# Recognition of a KOW domain protein by a helical minibinder

The binder covers a target surface made of several strands, the loops beside them and a helical stretch near the C-terminus. This surface mixes hydrophobic patches with polar side chains and exposed backbone. The target is a KOW domain-containing protein from Synergistota, and the binder is an 83-residue helical miniprotein.

Target sequence: MGVTSPIQDERYRAGEIVIVRRGKYAGKPFAVVGRDDGRILIANGAEYKAAKPKRKNVIHLQQTHYYLEDVAGRVAGGKPLDNGWLMQKISHVLENSGTSCRQEDETA

Starting binder: SPDMREVFRLVERGMALAIQVMDHTMAGRRREARRYARELARTARRLFRVIARMSPEEKRQLRGNKSFLYAMIVIEGWYKANQ

Predicted structure:
């Protein structure tokens, strides 16, 4: 059981950060908080609150390579997501974005 | 400024390339996805070089630009993950 399994879709898993491509909030980041029969449930604790995530077709989402382990853990454990907590987790991703704008030699 | 224009040009191209990588990956077109990924990597490196030579003032302007920072979640995030 489960050594390698195609039943785990590595994309659009709970905890992944995505960017909405179009619409009112185009360009803004959201966390994936679940999946619903081919649709991706997203929330950020603000525009889309955790208790009422928005259903999106994958075509409307741009993947990123940021993954919030804490979000993934809460969803897997069936635990509720707090809006303020979710906002803070997503804000941390933004704070770590654009490191190339720093003059500090981060890799030297 | 010329560097500011070049940054936003490269951001626009990088975002378009990231979409191509995703779309070809989802379609199972692995050869095409890898071709676009190489282009995205080159675009990202050029973007970082332009940013690296910009003045502190211009870098501050970029850090205050949400559209730029959102794009960097995609482009810079992708690049770091694919090193």

The structures are predictions, and every verdict on binding is computed from their interfaces rather than measured. Each trial makes one swap in the parent sequence, meaning the best binder so far, and is compared with it.

## 1. V74P

V74, in binder helix 4, rests against the target's strand residues I19 and Q62. With proline here, predicted binding is weaker, and valine stays. The variant has no reliably modelled placement. Proline removes a backbone hydrogen-bond donor and may disturb the helix more than this particular interface can accommodate.

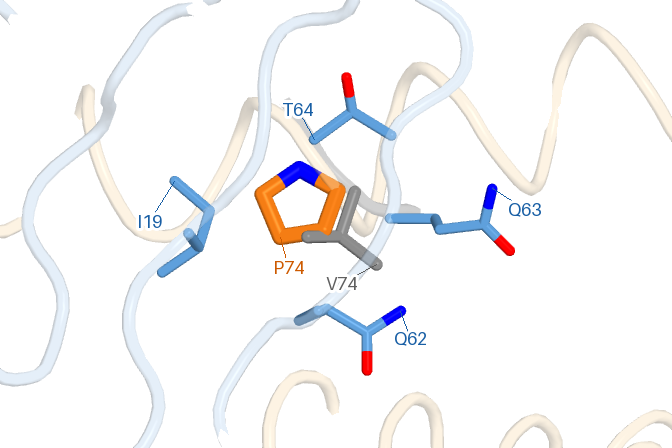
V74P beside target I19, Q62, Q63 and T64, with the old side chain gray, the new one orange and target residues blue. Each close-up shows one of several predicted models, with close polar atoms joined by dashes; the discussion ignores those that don't recur across predictions.

## 2. N82A

N82, near the end of binder helix 4, only grazes target H65. Alanine weakens predicted binding and is dropped. How the variant docks is uncertain, and so slight an original contact does not explain the loss.

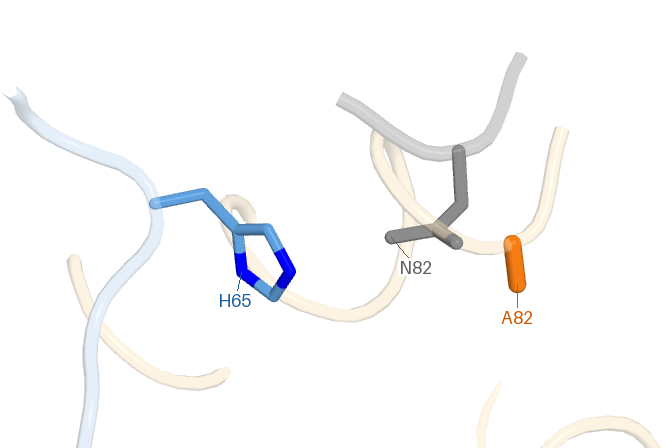
N82A laid onto the parent's pose, near target H65.

## 3. I19Q

The binder's own I19, in helix 1, lies against target R21. Predicted binding is weaker with glutamine, so isoleucine remains. No dependable complex emerges, but a branched hydrocarbon may suit the aliphatic stem of arginine better than a flexible amide does.

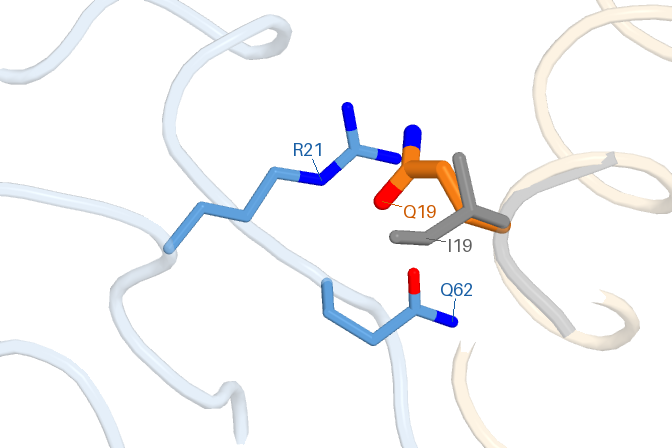
Binder swap I19Q laid onto the parent's pose, near target R21 and Q62.

## 4. M22E

M22, in binder helix 1, leans on target Q62 and Q63. The swap gives stronger predicted binding, and E22 enters the parent sequence. Glutamate forms salt bridges with target R11 and R21, and hydrogen bonds with Y12, Q62 and the backbone of Q63. The gain probably comes from engaging polar groups that methionine leaves unused.

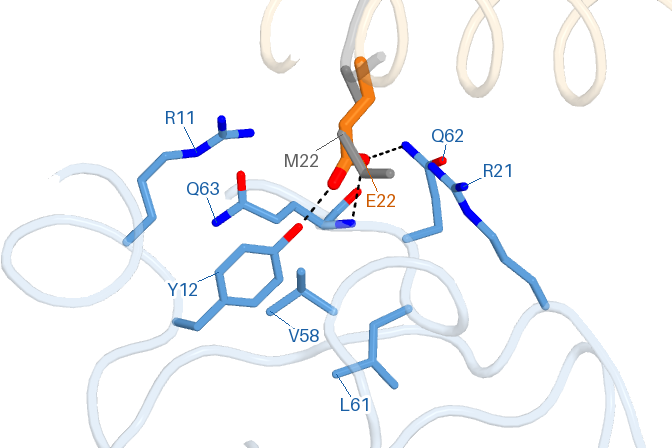
M22E among target R11, Y12, R21, Q62 and Q63.

## 5. D23E

Next along helix 1, binder D23 forms a salt bridge with target R21. Lengthening it by one methylene makes predicted binding weaker, and aspartate is kept. E23 hardly reaches R21, and binder E22 loses its bridge to target R11. Since the charge is unchanged, the placement of the carboxylate appears to matter.

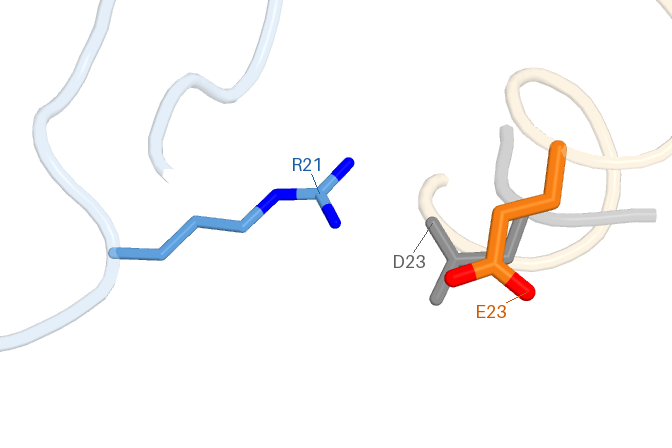
D23E beside target R21.

## 6. V74P

Binder V74 still touches target I19 and Q62, now in a parent sequence carrying E22. Predicted binding is stronger, and proline is carried forward. P74 sits against target I19 and T64, while the backbone of binder A18 gains a hydrogen bond to target Q62. The same swap loses in trial 1, so its value depends on position 22. Perhaps a better anchored helix 1 lets proline adjust the fit without dislodging the binder.

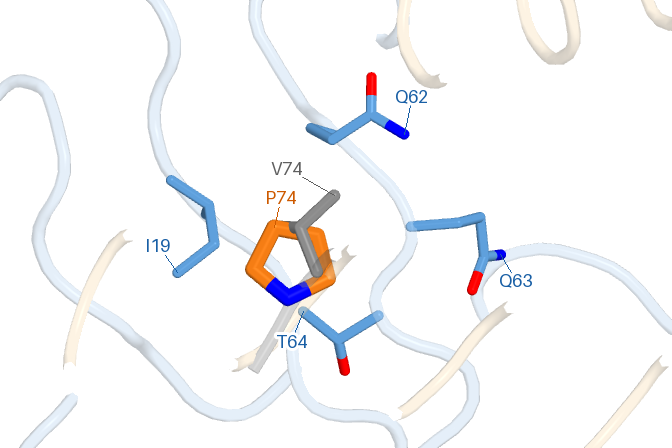
V74P near target I19, Q62, Q63 and T64.

## 7. F68D

F68, in binder helix 4, makes only glancing contact with target C101. Aspartate leaves predicted binding far weaker and is rejected. The variant cannot be placed on the target with confidence. The small contact hardly accounts for this; the ring may instead support the binder's own core, where a charge would be costly.

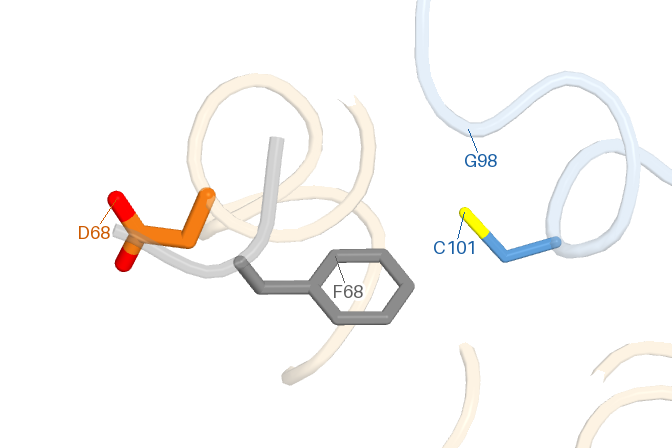
F68D laid onto the parent's pose, near target G98 and C101.

## 8. F48M

In the current parent sequence, F48 of helix 2 just brushes target S100. Predicted binding weakens with methionine, so the ring stays. M48 finds no lasting target contact, and binder E76 loses its hydrogen bond to S100, although binder R63 gains contact with target R102. A rigid ring may hold this edge of the interface in shape better than a flexible chain.

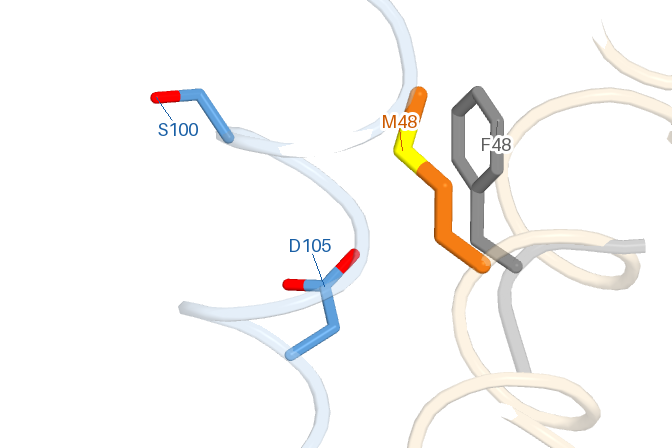
F48M with target S100 and D105.

## 9. E22Q

Binder E22 at this stage forms a salt bridge with target R11, hydrogen-bonds to Y12 and touches Q63. The neutral amide makes predicted binding far stronger, and Q22 joins the parent sequence.

Glutamine lies against target Q62 and Q63 and hydrogen-bonds to Y12, Q62 and the backbone of L61 and Q63. Binder W78 also settles against Q63 and bonds to its backbone. An amide both donates and accepts hydrogen bonds, whereas a carboxylate only accepts. That likely suits the exposed strand well enough to outweigh the lost salt bridge.

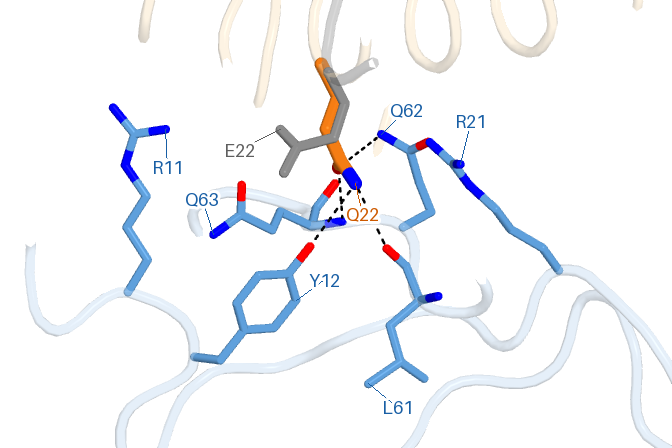
E22Q among target R11, Y12, R21, L61, Q62 and Q63.

## 10. E76H

E76, in binder helix 4, hydrogen-bonds to the backbone of target G98 and T99. Predicted binding is about the same with histidine, which is not adopted. H76 bonds to target Y66 instead. Binder M72 shifts from target G98 to S97, binder L69 loses its packing against S97, and binder W78 loses its bond to target Q63. Gains and losses seem to cancel.

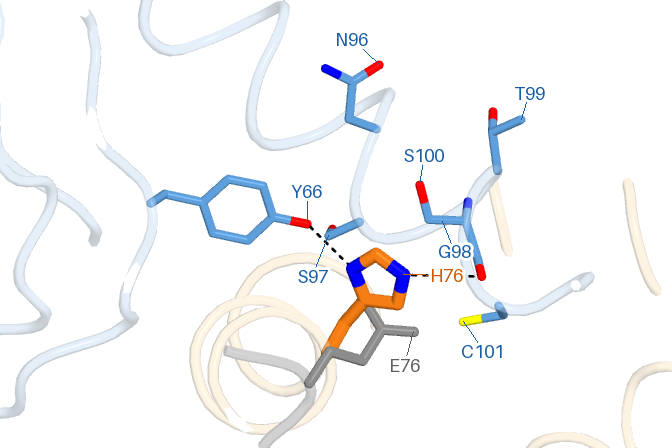
E76H with target Y66 and the stretch from N96 to C101.

## 11. W78S

W78, in binder helix 4, covers target Q63 and H65 and hydrogen-bonds to the Q63 backbone. Weaker predicted binding follows the swap, and tryptophan is retained. Serine only skims target T64 and H65, and is probably too short to replace the indole's broad face or its hydrogen bond.

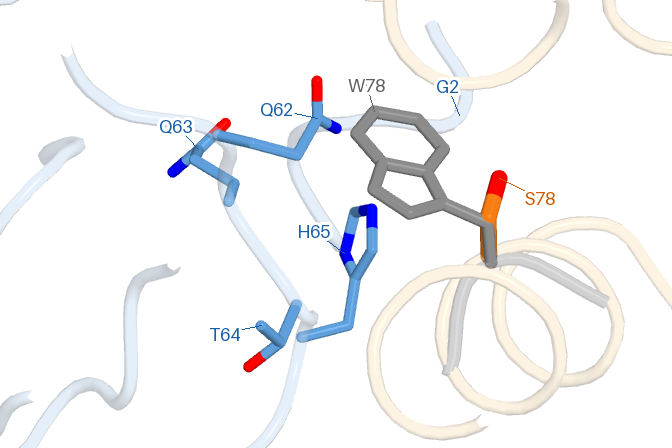
W78S near target Q63, T64 and H65.

## 12. F48Y

Binder F48 now rests on target S100. Adding a hydroxyl leaves predicted binding essentially unchanged, and the parent sequence stands. Y48 keeps the contact, while binder M26 gains one with target R11. Together with the methionine result, this suggests that the aromatic ring is the useful feature.

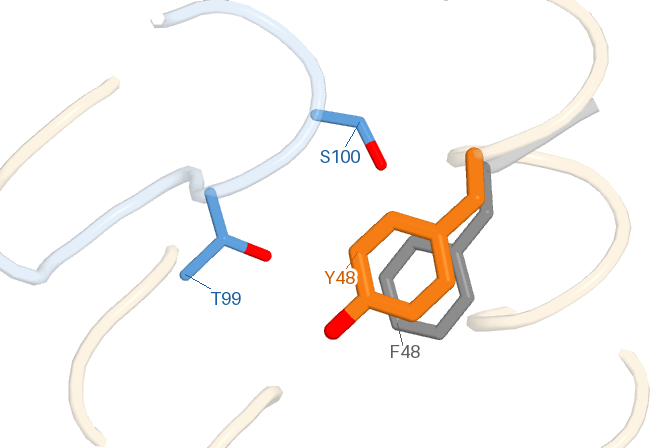
F48Y beside target T99 and S100.

## 13. M26Q

M26, in binder helix 1, touches Y12 in a target loop. Glutamine makes little difference to predicted binding and is set aside. Q26 meets target R11 and hydrogen-bonds to Y12 and Q63. Losses elsewhere may offset this: binder F48 and M72 leave target S100 and G98, respectively, and binder W78 gives up its bond to the Q63 backbone.

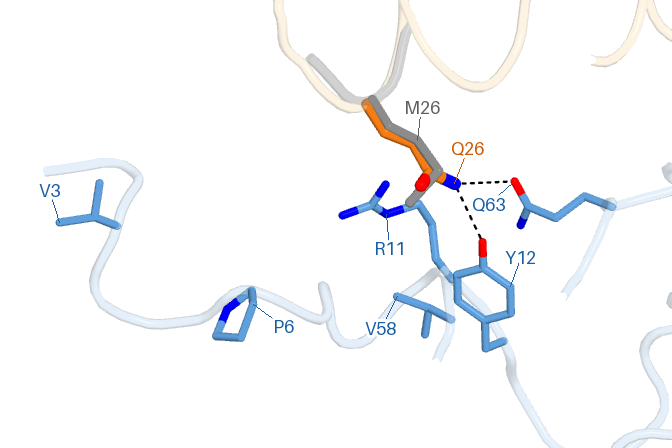
M26Q near target R11, Y12 and Q63.

## 14. E76D

Binder E76 reaches the backbone of target G98 and T99. With the shorter acid, predicted binding holds level, so glutamate stays. D76 bonds to target Y66 and touches S97, and binder W78 gains contact with target T64. Binder L69 and M72 lose their hold on target S97 and G98. Like histidine, aspartate appears to offer an alternative arrangement of similar worth.

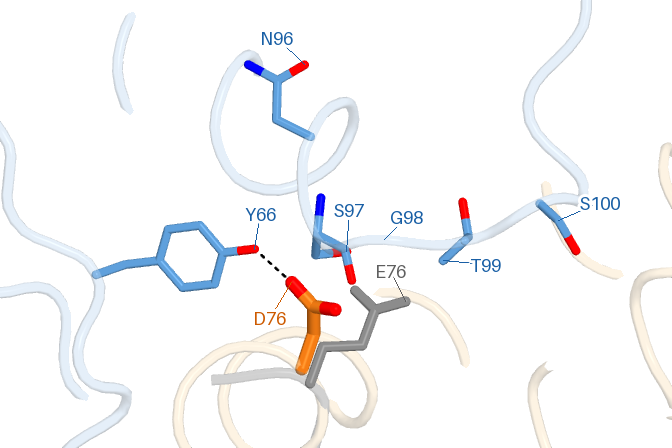
E76D with target Y66 and the stretch from N96 to S100.

## 15. R30V

R30, in binder helix 2, has no persistent contact with the target. Predicted binding scarcely moves, and the swap is not kept. Valine has no regular partner either, which probably explains the indifference.

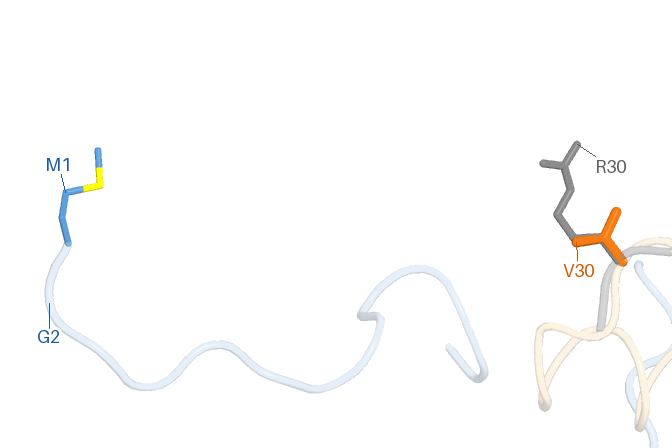
R30V with target M1 and G2.

## 16. R63F

R63, in binder helix 3, lies against target C101 and hydrogen-bonds to its backbone. Phenylalanine gives comparable predicted binding, and arginine remains. The ring contacts target G98, C101 and R102. Binder F48 also reaches C101, while binder M72 leaves G98. Broader packing may compensate for the missing hydrogen bond.

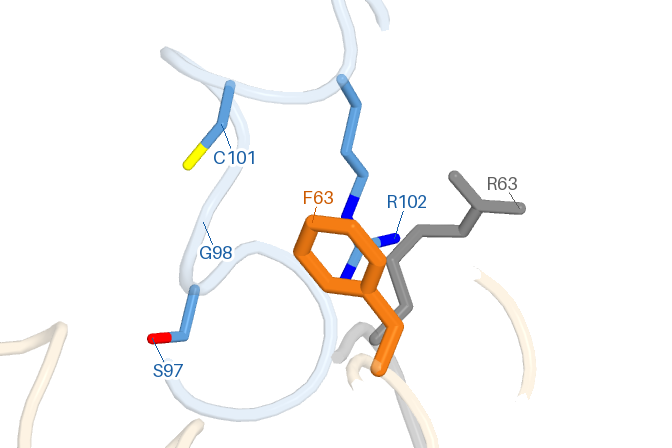
R63F near target S97, G98, C101 and R102.

## 17. E58D

E58, also in binder helix 3, lacks a consistent partner on the target. The swap has no appreciable effect on predicted binding and is left out. Aspartate likewise makes no sustained contact, so side-chain length seems unimportant here.

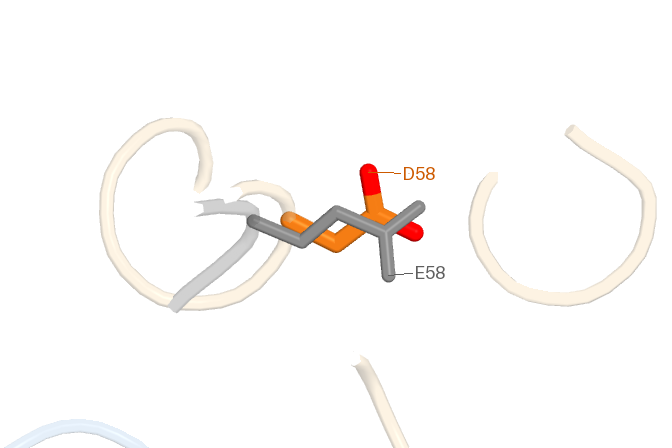
E58D, with no target residue close enough to draw.

## 18. A52P

A52, in binder helix 2, lightly touches target Q103. Predicted binding is much the same with proline, and the parent sequence is unchanged. P52 rests against target S100, a contact that may balance any strain the ring puts on the helix.

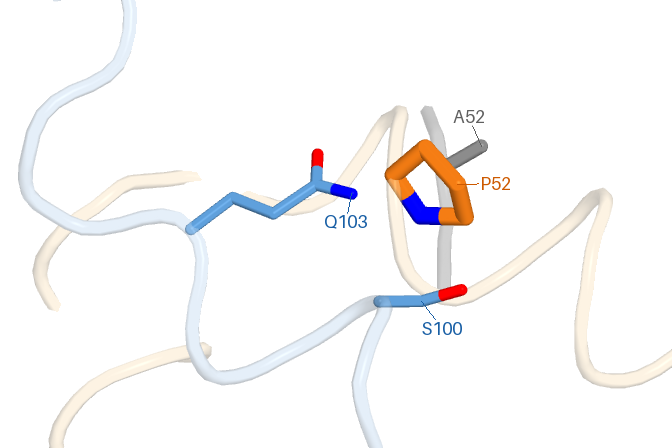
A52P beside target S100 and Q103.

## What the target wants from a binder

The best design is the one from trial 9, which differs from the start by M22Q/V74P. Its predicted binding is far stronger than the starting binder's, and its interface is modelled with confidence.

Final binder: SPDMREVFRLVERGMALAIQVQDHTMAGRRREARRYARELARTARRLFRVIARMSPEEKRQLRGNKSFLYAMIPIEGWYKANQ

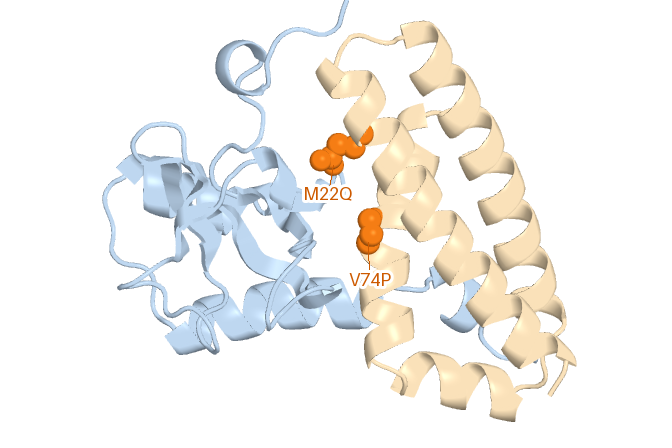
The whole final complex, with the target pale blue, the binder pale orange and the side chains changed by M22Q/V74P as orange spheres.

The predictions favor a binder that satisfies the target's L61–Q63 strand and nearby Y12 with hydrogen bonds. At binder position 22, glutamine ranks above glutamate, and glutamate above methionine. Close by, they favor hydrophobic I19 and the short acid D23 on the binder, both facing target R21, and the large ring of W78 over target Q63 and H65. Proline at binder position 74 helps with E22 and is retained with Q22, but hurts with M22.

Binder L69, Y70 and I73 cover the hydrophobic patch around target P29, V93 and L94, although no swap tests them. Toward the target's C-terminal stretch, the predictions prefer an aromatic residue at binder position 48, while accepting arginine or phenylalanine at 63 and glutamate, aspartate or histidine at 76. The swaps tried at 26, 30, 52 and 58 bring no predicted advantage.

The binder swaps to avoid, by these predictions, are I19Q, D23E, F48M, W78S, N82A and especially F68D. The last two show that a residue with little target contact is not necessarily free to change.